Side-chain requirements for a minibinder against a Rhodobacterales monooxygenase family protein

The site posed a problem of mixed chemistry: methionines and other nonpolar side chains, spread over helix, strand and loop, lay among acidic and basic residues. A binder had to cover the former while accommodating the latter. The target was an antibiotic biosynthesis monooxygenase family protein from Rhodobacterales, possibly a single domain of it. All structures and binding effects were predicted from computer models of the interface, and none was measured.

Target sequence: MTKAAEIVTFRLKPEATPDAFRAAMDTMQPFVDRHGGVISRTLSCDDTGLWTDHILWESLEAAQSLAAQFMEAPETQAARDLIDGPTVEMRHAMVHMQKG

Starting binder sequence: SPPSVEEILRRLGREELRGQTFSPAQVAFLRQMLRRVEDGGDGDGDDDDDAFKAAYFKALFPPLARAAQ

This is the structural model for those sequences.
Amino acid sequence: MTKAAEIVTFRLKPEATPDAFRAAMDTMQPFVDRHGGVISRTLSCDDTGLWTDHILWESLEAAQSLAAQFMEAPETQAARDLIDGPTVEMRHAMVHMQKG
Amino acid sequence: SPPSVEEILRRLGREELRGQTFSPAQVAFLRQMLRRVEDGGDGDGDDDDDAFKAAYFKALFPPLARAAQ
Repeated sequence: MTKAAEIVTFRLKPEATPDAFRAAMDTMQPFVDRHGGVISRTLSCDDTGLWTDHILWESLEAAQSLAAQFMEAPETQAARDLIDGPTVEMRHAMVHMQKG
Repeated sequence: SPPSVEEILRRLGREELRGQTFSPAQVAFLRQMLRRVEDGGDGDGDDDDDAFKAAYFKALFPPLARAAQ
């Protein structure tokens, strides 16, 4: 199967701190682990406060499957509460090359 | 029994998506959207949550070979 990239960008709400958000992201990990299909995940934030959650998936189907469940999974609620919803942008793309 | 994908699209007002082949994940998301609407899922009126869901919808249902209007 061809690997897929998932790229999500967003800003946090004014009241959220990076530490609180990282803790919220840790809280969803059992859901992510149970779902499976993640090869790697990188969470970053630039100097303007724009966060990027970049996930490499074993397949597009796995990426879409988790995305379809994300908004209703109780384990994602803490993170969803801290994210400024209108700023969320998400895309999936087929991987053409991966090094490193 | 659960409604067909065509019926779901009709009830959601998304008939422009009719005639496509959807993955199991896409079908599951459509069923969740319908359940939320029919269960009165507009209860808290959270625009933030709606925008979040819209971003997920765009990723799961990108523009098709036919050009979107």

Each trial mutated the template, meaning the best binder so far, and was compared with it.

Trial 1. The A25R/K53E/L60I variant's predicted grip on the target was far looser than before. In the starting binder, Ala25 of helix 2 had touched target Gln64, while in helix 3 Lys53 had met target Met71 and Leu60 had rested against target Gln64 and Ala68. The variant could not be placed reliably, so its contacts offered no explanation and no single mutation could be blamed. The template was retained.

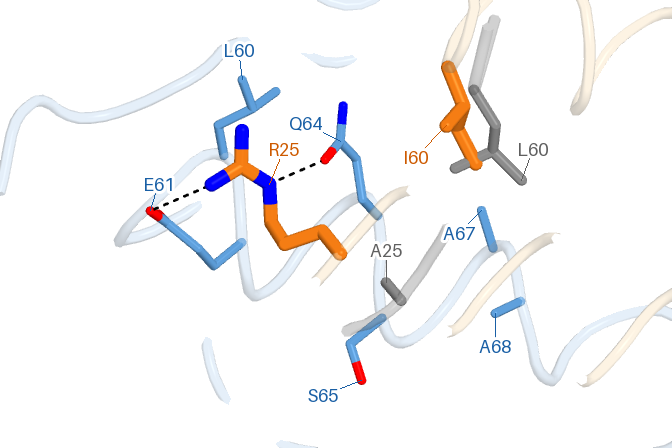
A25R and L60I near target Gln64, Ser65, Ala67 and Ala68, with old side chains in gray, new ones in orange and target residues in blue. These views use one predicted model apiece and draw its polar contacts as dashes; the text follows the consensus of the predictions, so the two can differ.

Trial 2. Given A51V, the model expected diminished binding. Ala51, in binder helix 3, had lain against target Pro86, and the valine variant yielded no dependable binding geometry. One possible reading was that this close approach left too little room for a branched side chain. Alanine was kept.

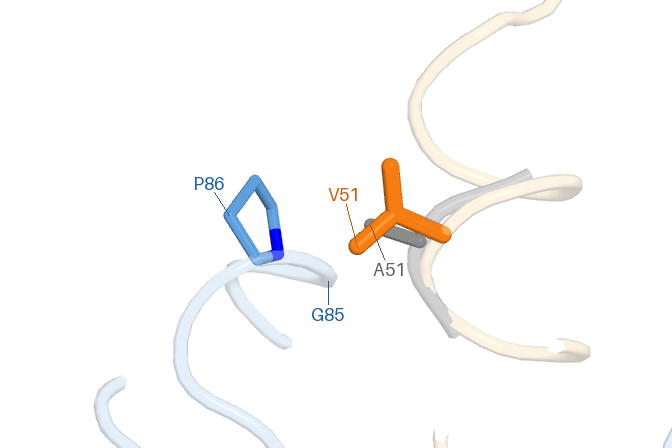
A51V beside target Gly85 and Pro86.

Trial 3. With Q26R/D47E/Y56I present, the binder's hold was predicted to tighten. Ile56, in helix 3, kept the tyrosine's contacts with target Ala67, Phe70 and Met90 and added Met71, suggesting that an aliphatic side chain suited this nonpolar patch. Arg26 leaned against target Gln64, which glutamine had only grazed, and position 47 made no lasting contact in either form. Binder Ala25 lost target Gln64, and binder Phe52 lost target Gly85. The gain could not be assigned to one mutation, and all three entered the template.

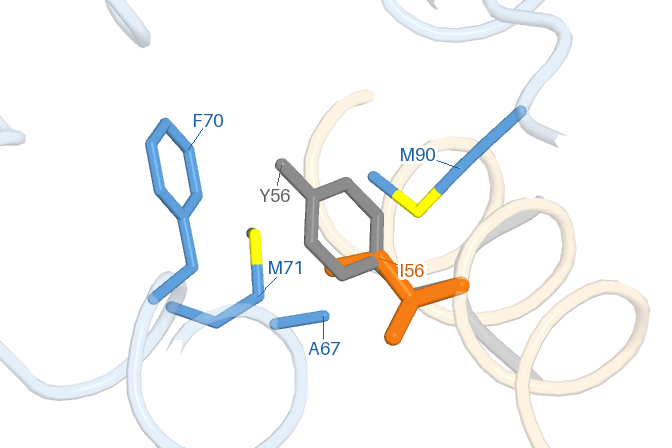
Y56I among target Ala67, Phe70, Met71 and Met90.

Trial 4. The Q32E/F52M/I56V variant's modelled grip was looser than the template's. Gln32, in helix 2, had hydrogen-bonded to the backbone of target Ala68; glutamate lost that bond and placed a negative charge near target Glu72. That residue's salt bridge moved from binder Arg35 to binder Lys53. Met52 gained target Gly85 but lost Phe70 and Ile83, and Val56 lost target Phe70 and Met71. Charge repulsion and thinner nonpolar packing were both plausible causes, and the variant was dropped.

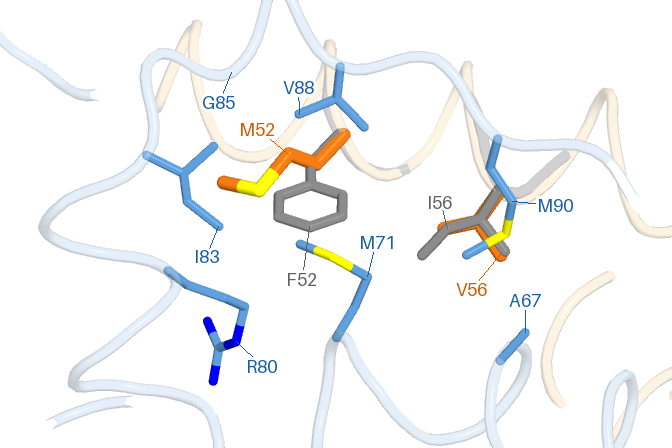
F52M and I56V with target Ala67, Met71, Arg80, Ile83, Val88 and Met90.

Trial 5. Given A25E/R35K/F52A, binding was expected to diminish. Binder Phe52 had reached target Phe70, Met71, Arg80, Ile83 and Val88, whereas alanine touched only Met71, probably leaving nonpolar surface uncovered. Lys35 failed to maintain the arginine's salt bridge with target Glu72, and binder Gln32 lost its hydrogen bond. Glu25 met target Ser65 as alanine had. These effects could not be separated, and the template stood.

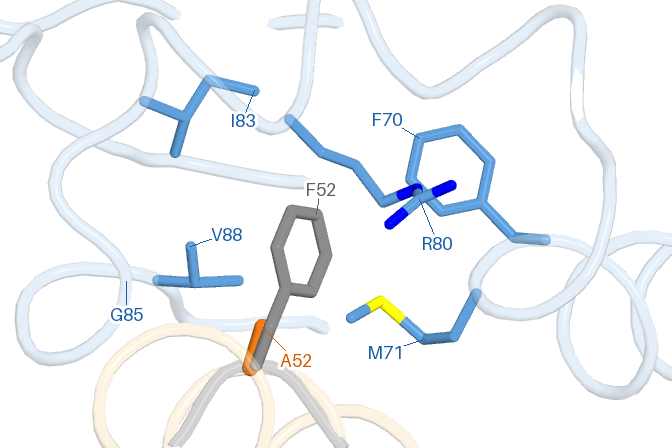
F52A facing target Phe70, Met71, Arg80, Ile83 and Val88.

Trial 6. Provided K53Y was present, the computed hold on the target tightened. Both lysine and tyrosine lay against target Met71 from helix 3, but an aromatic ring probably offered the methionine a broader, uncharged surface. Elsewhere, binder Glu47 gained contact with target Pro86 and binder Ile56 lost target Met90. The mutation was carried into the template.

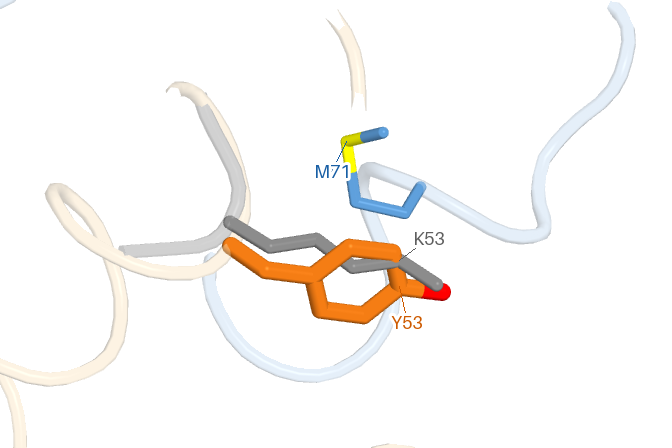
K53Y against target Met71.

Trial 7. The K58R variant's predicted grip was essentially no tighter or looser than before. Lys58, in helix 3, had no persistent partner, and arginine merely brushed target Val88. The exchange preserved the charge and apparently added little buried surface. It was not adopted.

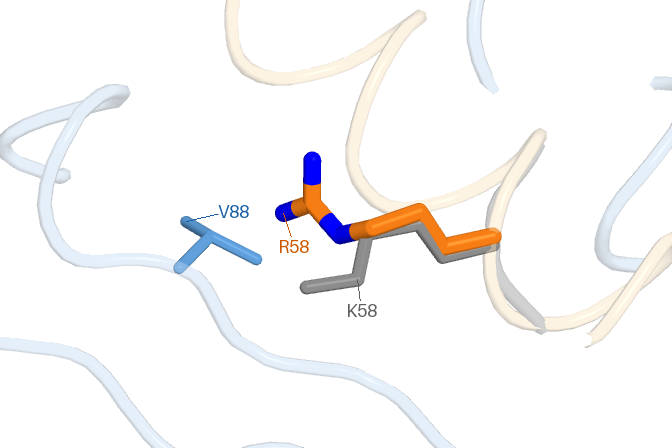
K58R near target Val88.

Trial 8. Given G41E, the model expected largely unaltered binding. Neither residue at this binder loop position engaged the target. Binder Glu47 lost target Pro86 and binder Phe52 lost target Phe70, without evident cost. The template was unchanged.

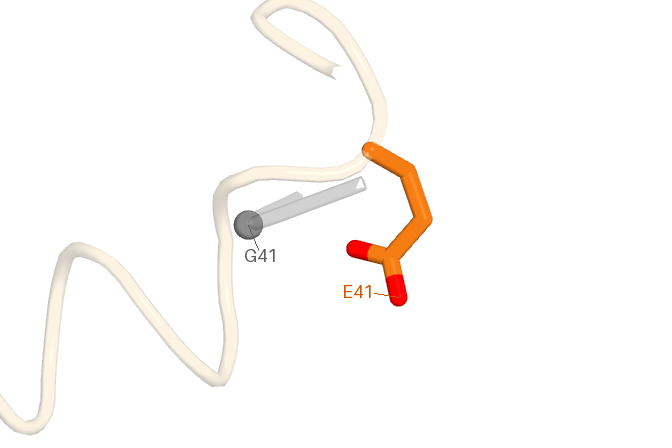
G41E, with the old binder overlaid on the new pose and no target residue near enough to draw.

Trial 9. With D49N in place, the predicted hold stayed about level. Asp49, in helix 3, had touched target Met71 and formed a salt bridge with target Arg80. Asparagine kept only the Met71 contact, and binder Phe52 lost target Phe70. The bridge thus appeared to contribute little, perhaps because water competed for both charges. Aspartate nevertheless remained.

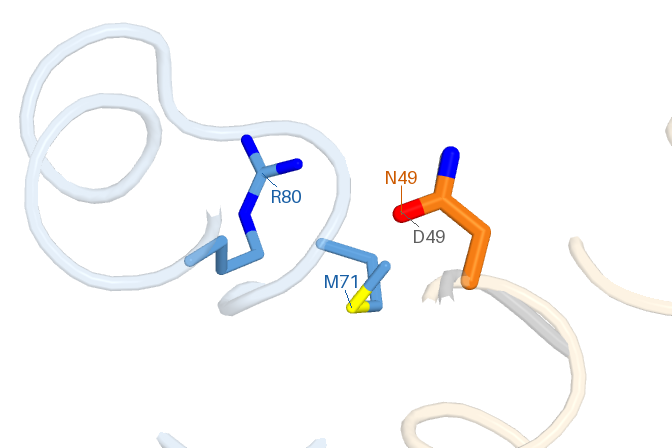
D49N beside target Met71 and Arg80.

Trial 10. The F52I variant's computed grip was about as tight as the template's. Isoleucine retained target Met71 and Gly85 but gave up Phe70, Arg80, Ile83 and Val88, and binder Glu47 lost target Pro86. The contacts did not explain why so much could be shed at so little cost. Phenylalanine was kept.

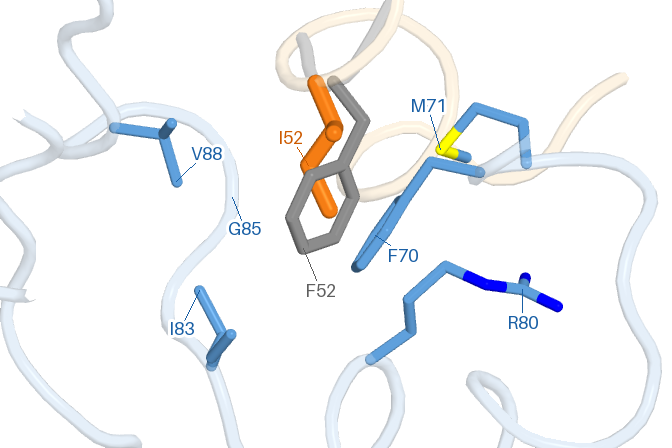
F52I among target Phe70, Met71, Arg80, Ile83, Gly85 and Val88.

Trial 11. Given F52L, expected binding was roughly unaltered. Leucine reached target Met71, Arg80 and Val88, but not Phe70, Ile83 or Gly85. Together with the isoleucine result, this suggested that a sizeable nonpolar side chain sufficed here without an aromatic ring. The template stayed as it was.

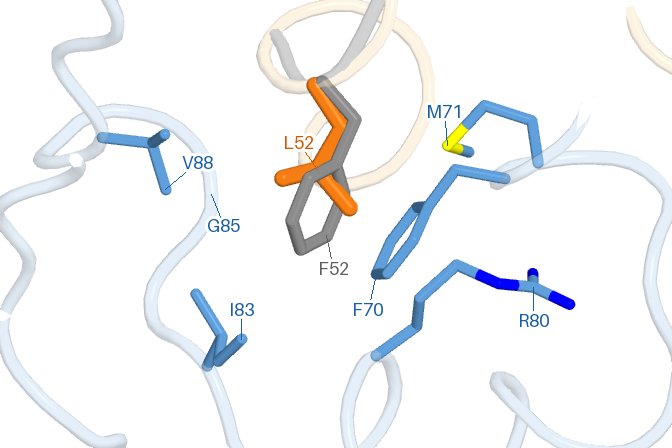
F52L among target Phe70, Met71, Arg80, Ile83, Gly85 and Val88.

Trial 12. With G45D/K58R/L64P present, the binder's hold was predicted to remain much the same. Asp45 brought a previously unengaged loop position near the like charge of target Asp81, and Arg58 again skimmed target Val88. Binder loop position 64 stayed clear of the target, while binder Glu47 lost target Pro86. These peripheral changes had no evident net effect and were not carried forward.

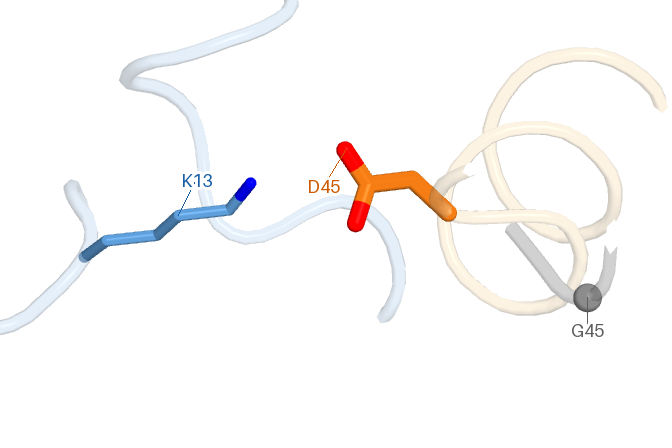
G45D with target Lys13, the old binder overlaid on the new pose.

Trial 13. The E16A/A28F/F57L variant's modelled grip was far looser than before. Phe28, in helix 2, met target Ala68 and Gln69 where alanine had made no stable contact, and binder Ala25 gained target Gln64. Neither loop position 16 nor helix 3 position 57 engaged the target before or after. The added contacts did not account for the loss; crowding by the new ring or disturbance of the binder's own fold were untested possibilities. The variant was set aside.

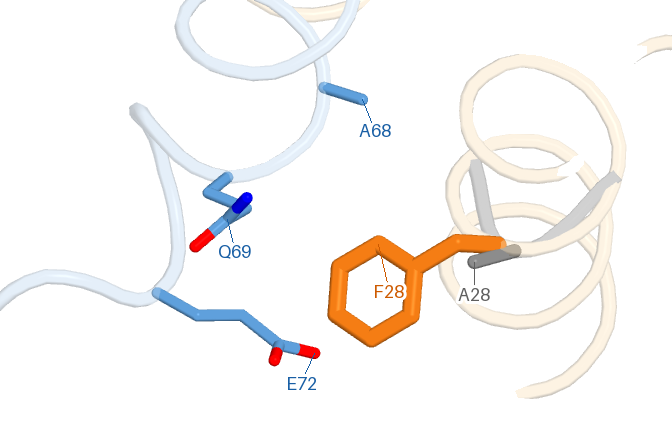
A28F near target Ala68, Gln69 and Glu72.

Trial 14. Given R14L/G41E/G43D, the model expected little change in binding. All three positions lay in binder loops and lacked lasting target contacts in either design, which probably explained why the shift toward negative charge was tolerated. None of the mutations was kept.

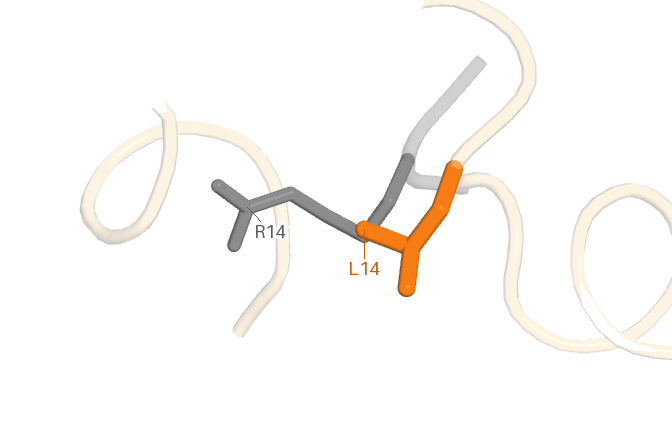
R14L, with no target residue near enough to draw.

Trial 15. Provided R26L was present, the predicted hold remained about the same. Leucine rested against target Gln64 from helix 2, as arginine had, implying that the positive charge was unnecessary there. Arginine stayed in the template.

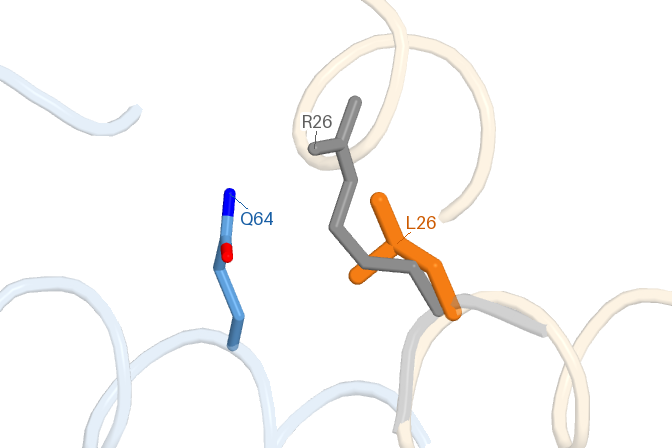
R26L beside target Gln64.

Trial 16. The R26A/F52W/A59R variant's predicted grip was neither clearly tighter nor looser. Ala26 lost target Gln64, while Trp52 kept the phenylalanine's partners except target Gly85. Ala59, in helix 3, had touched only target Met90. Arg59 extended along the target strand to Arg91 and His92, hydrogen-bonded to the Met90 backbone, and used its own backbone to bond with target Gln64. Binder Ala25 and Ala55 lost target Ser65 and Val88, respectively. Gains and losses may have cancelled, and the template was retained.

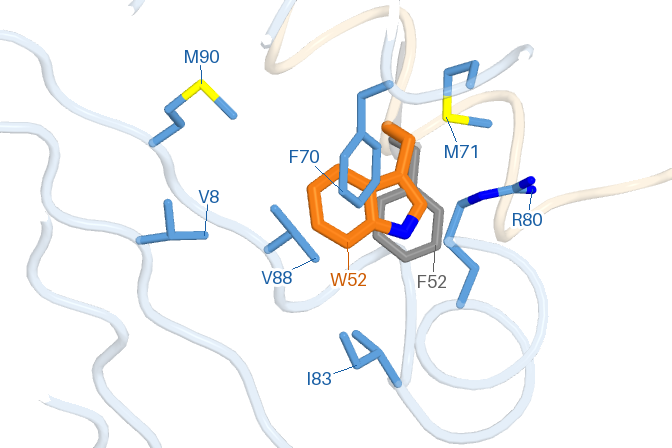
F52W among target Phe70, Met71, Arg80, Ile83, Val88 and Met90.

Trial 17. Given L60D, the model expected greatly diminished binding. Binder Leu60 had covered target Gln64 and Ala68, and the aspartate variant had no trustworthy placement on the target. A short, charged side chain probably could not replace that packing and would be costly to withdraw from water. Leucine was kept.

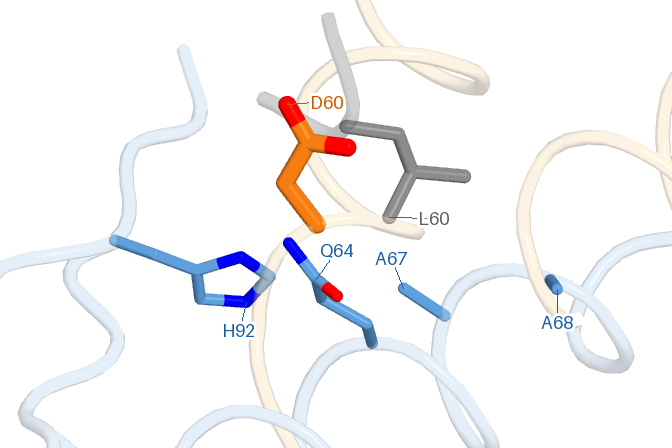
L60D near target Gln64, Ala67, Ala68 and His92, with the variant overlaid on the earlier design's pose.

Trial 18. With R26M/I56N/A59I present, the binder's hold was predicted to loosen. Met26 lost target Gln64, and Asn56 kept target Ala67 but lost Phe70 and Met71. Ile59 added target Ala67, Arg91 and His92 to its Met90 contact. Binder Ala55 shifted from target Val88 to Met90, and binder Leu60 gained target Ala67. A polar amide in the nonpolar patch was a plausible cause, although it was not tested alone. The variant was not adopted.

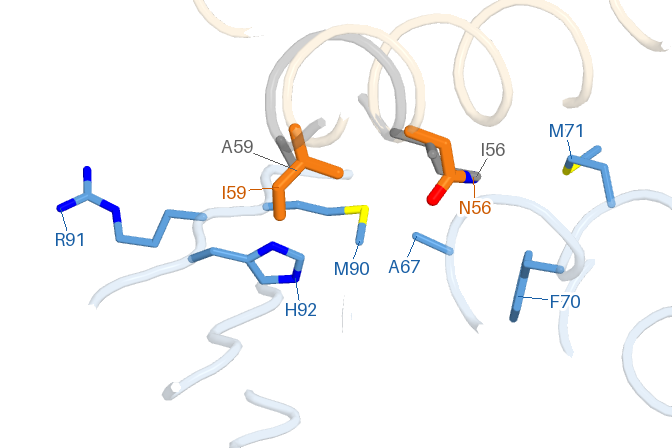
A59I and I56N with target Ala67, Phe70, Met71, Met90, Arg91 and His92.

The best design overall came from trial 6 and carried Q26R/D47E/K53Y/Y56I. It was predicted to bind far better than the starting binder, with a confidently modelled interface.

Final binder sequence: SPPSVEEILRRLGREELRGQTFSPARVAFLRQMLRRVEDGGDGDGDEDDDAFYAAIFKALFPPLARAAQ

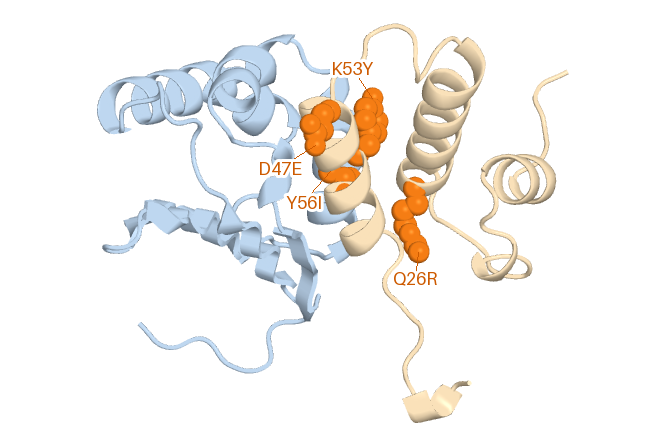
The whole final complex, with the target in pale blue, the binder in pale orange and side chains differing from the start as orange spheres.

The predictions favored a mainly nonpolar face on binder helix 3, covering target Ala67, Ala68, Phe70, Met71, Val88 and Met90. Binder position 52 accepted phenylalanine, leucine or isoleucine, and tyrosine at 53, against target Met71, was the only gain traced to a single mutation. Isoleucine was favored at 56, though only in combination. Alanine was preferred at 51, beside target Pro86, and leucine at 60, against target Gln64 and Ala68.

Polar contacts bordered this face. Binder Gln32 bonded to the backbone of target Ala68, and binder Arg35 paired with target Glu72; variants that lost these contacts fared worse, but carried other changes too. Binder Asp48 paired with target Lys13 and bonded to the target Gly85 backbone, though it was never varied. The charges at binder positions 26 and 49 appeared dispensable, and loop changes brought no gain.

The predictions argued most directly against aspartate at binder position 60 and valine at 51. On the weaker evidence of combined mutations, they also disfavored glutamate at 32, alanine at 52, valine or asparagine at 56, and phenylalanine at 28.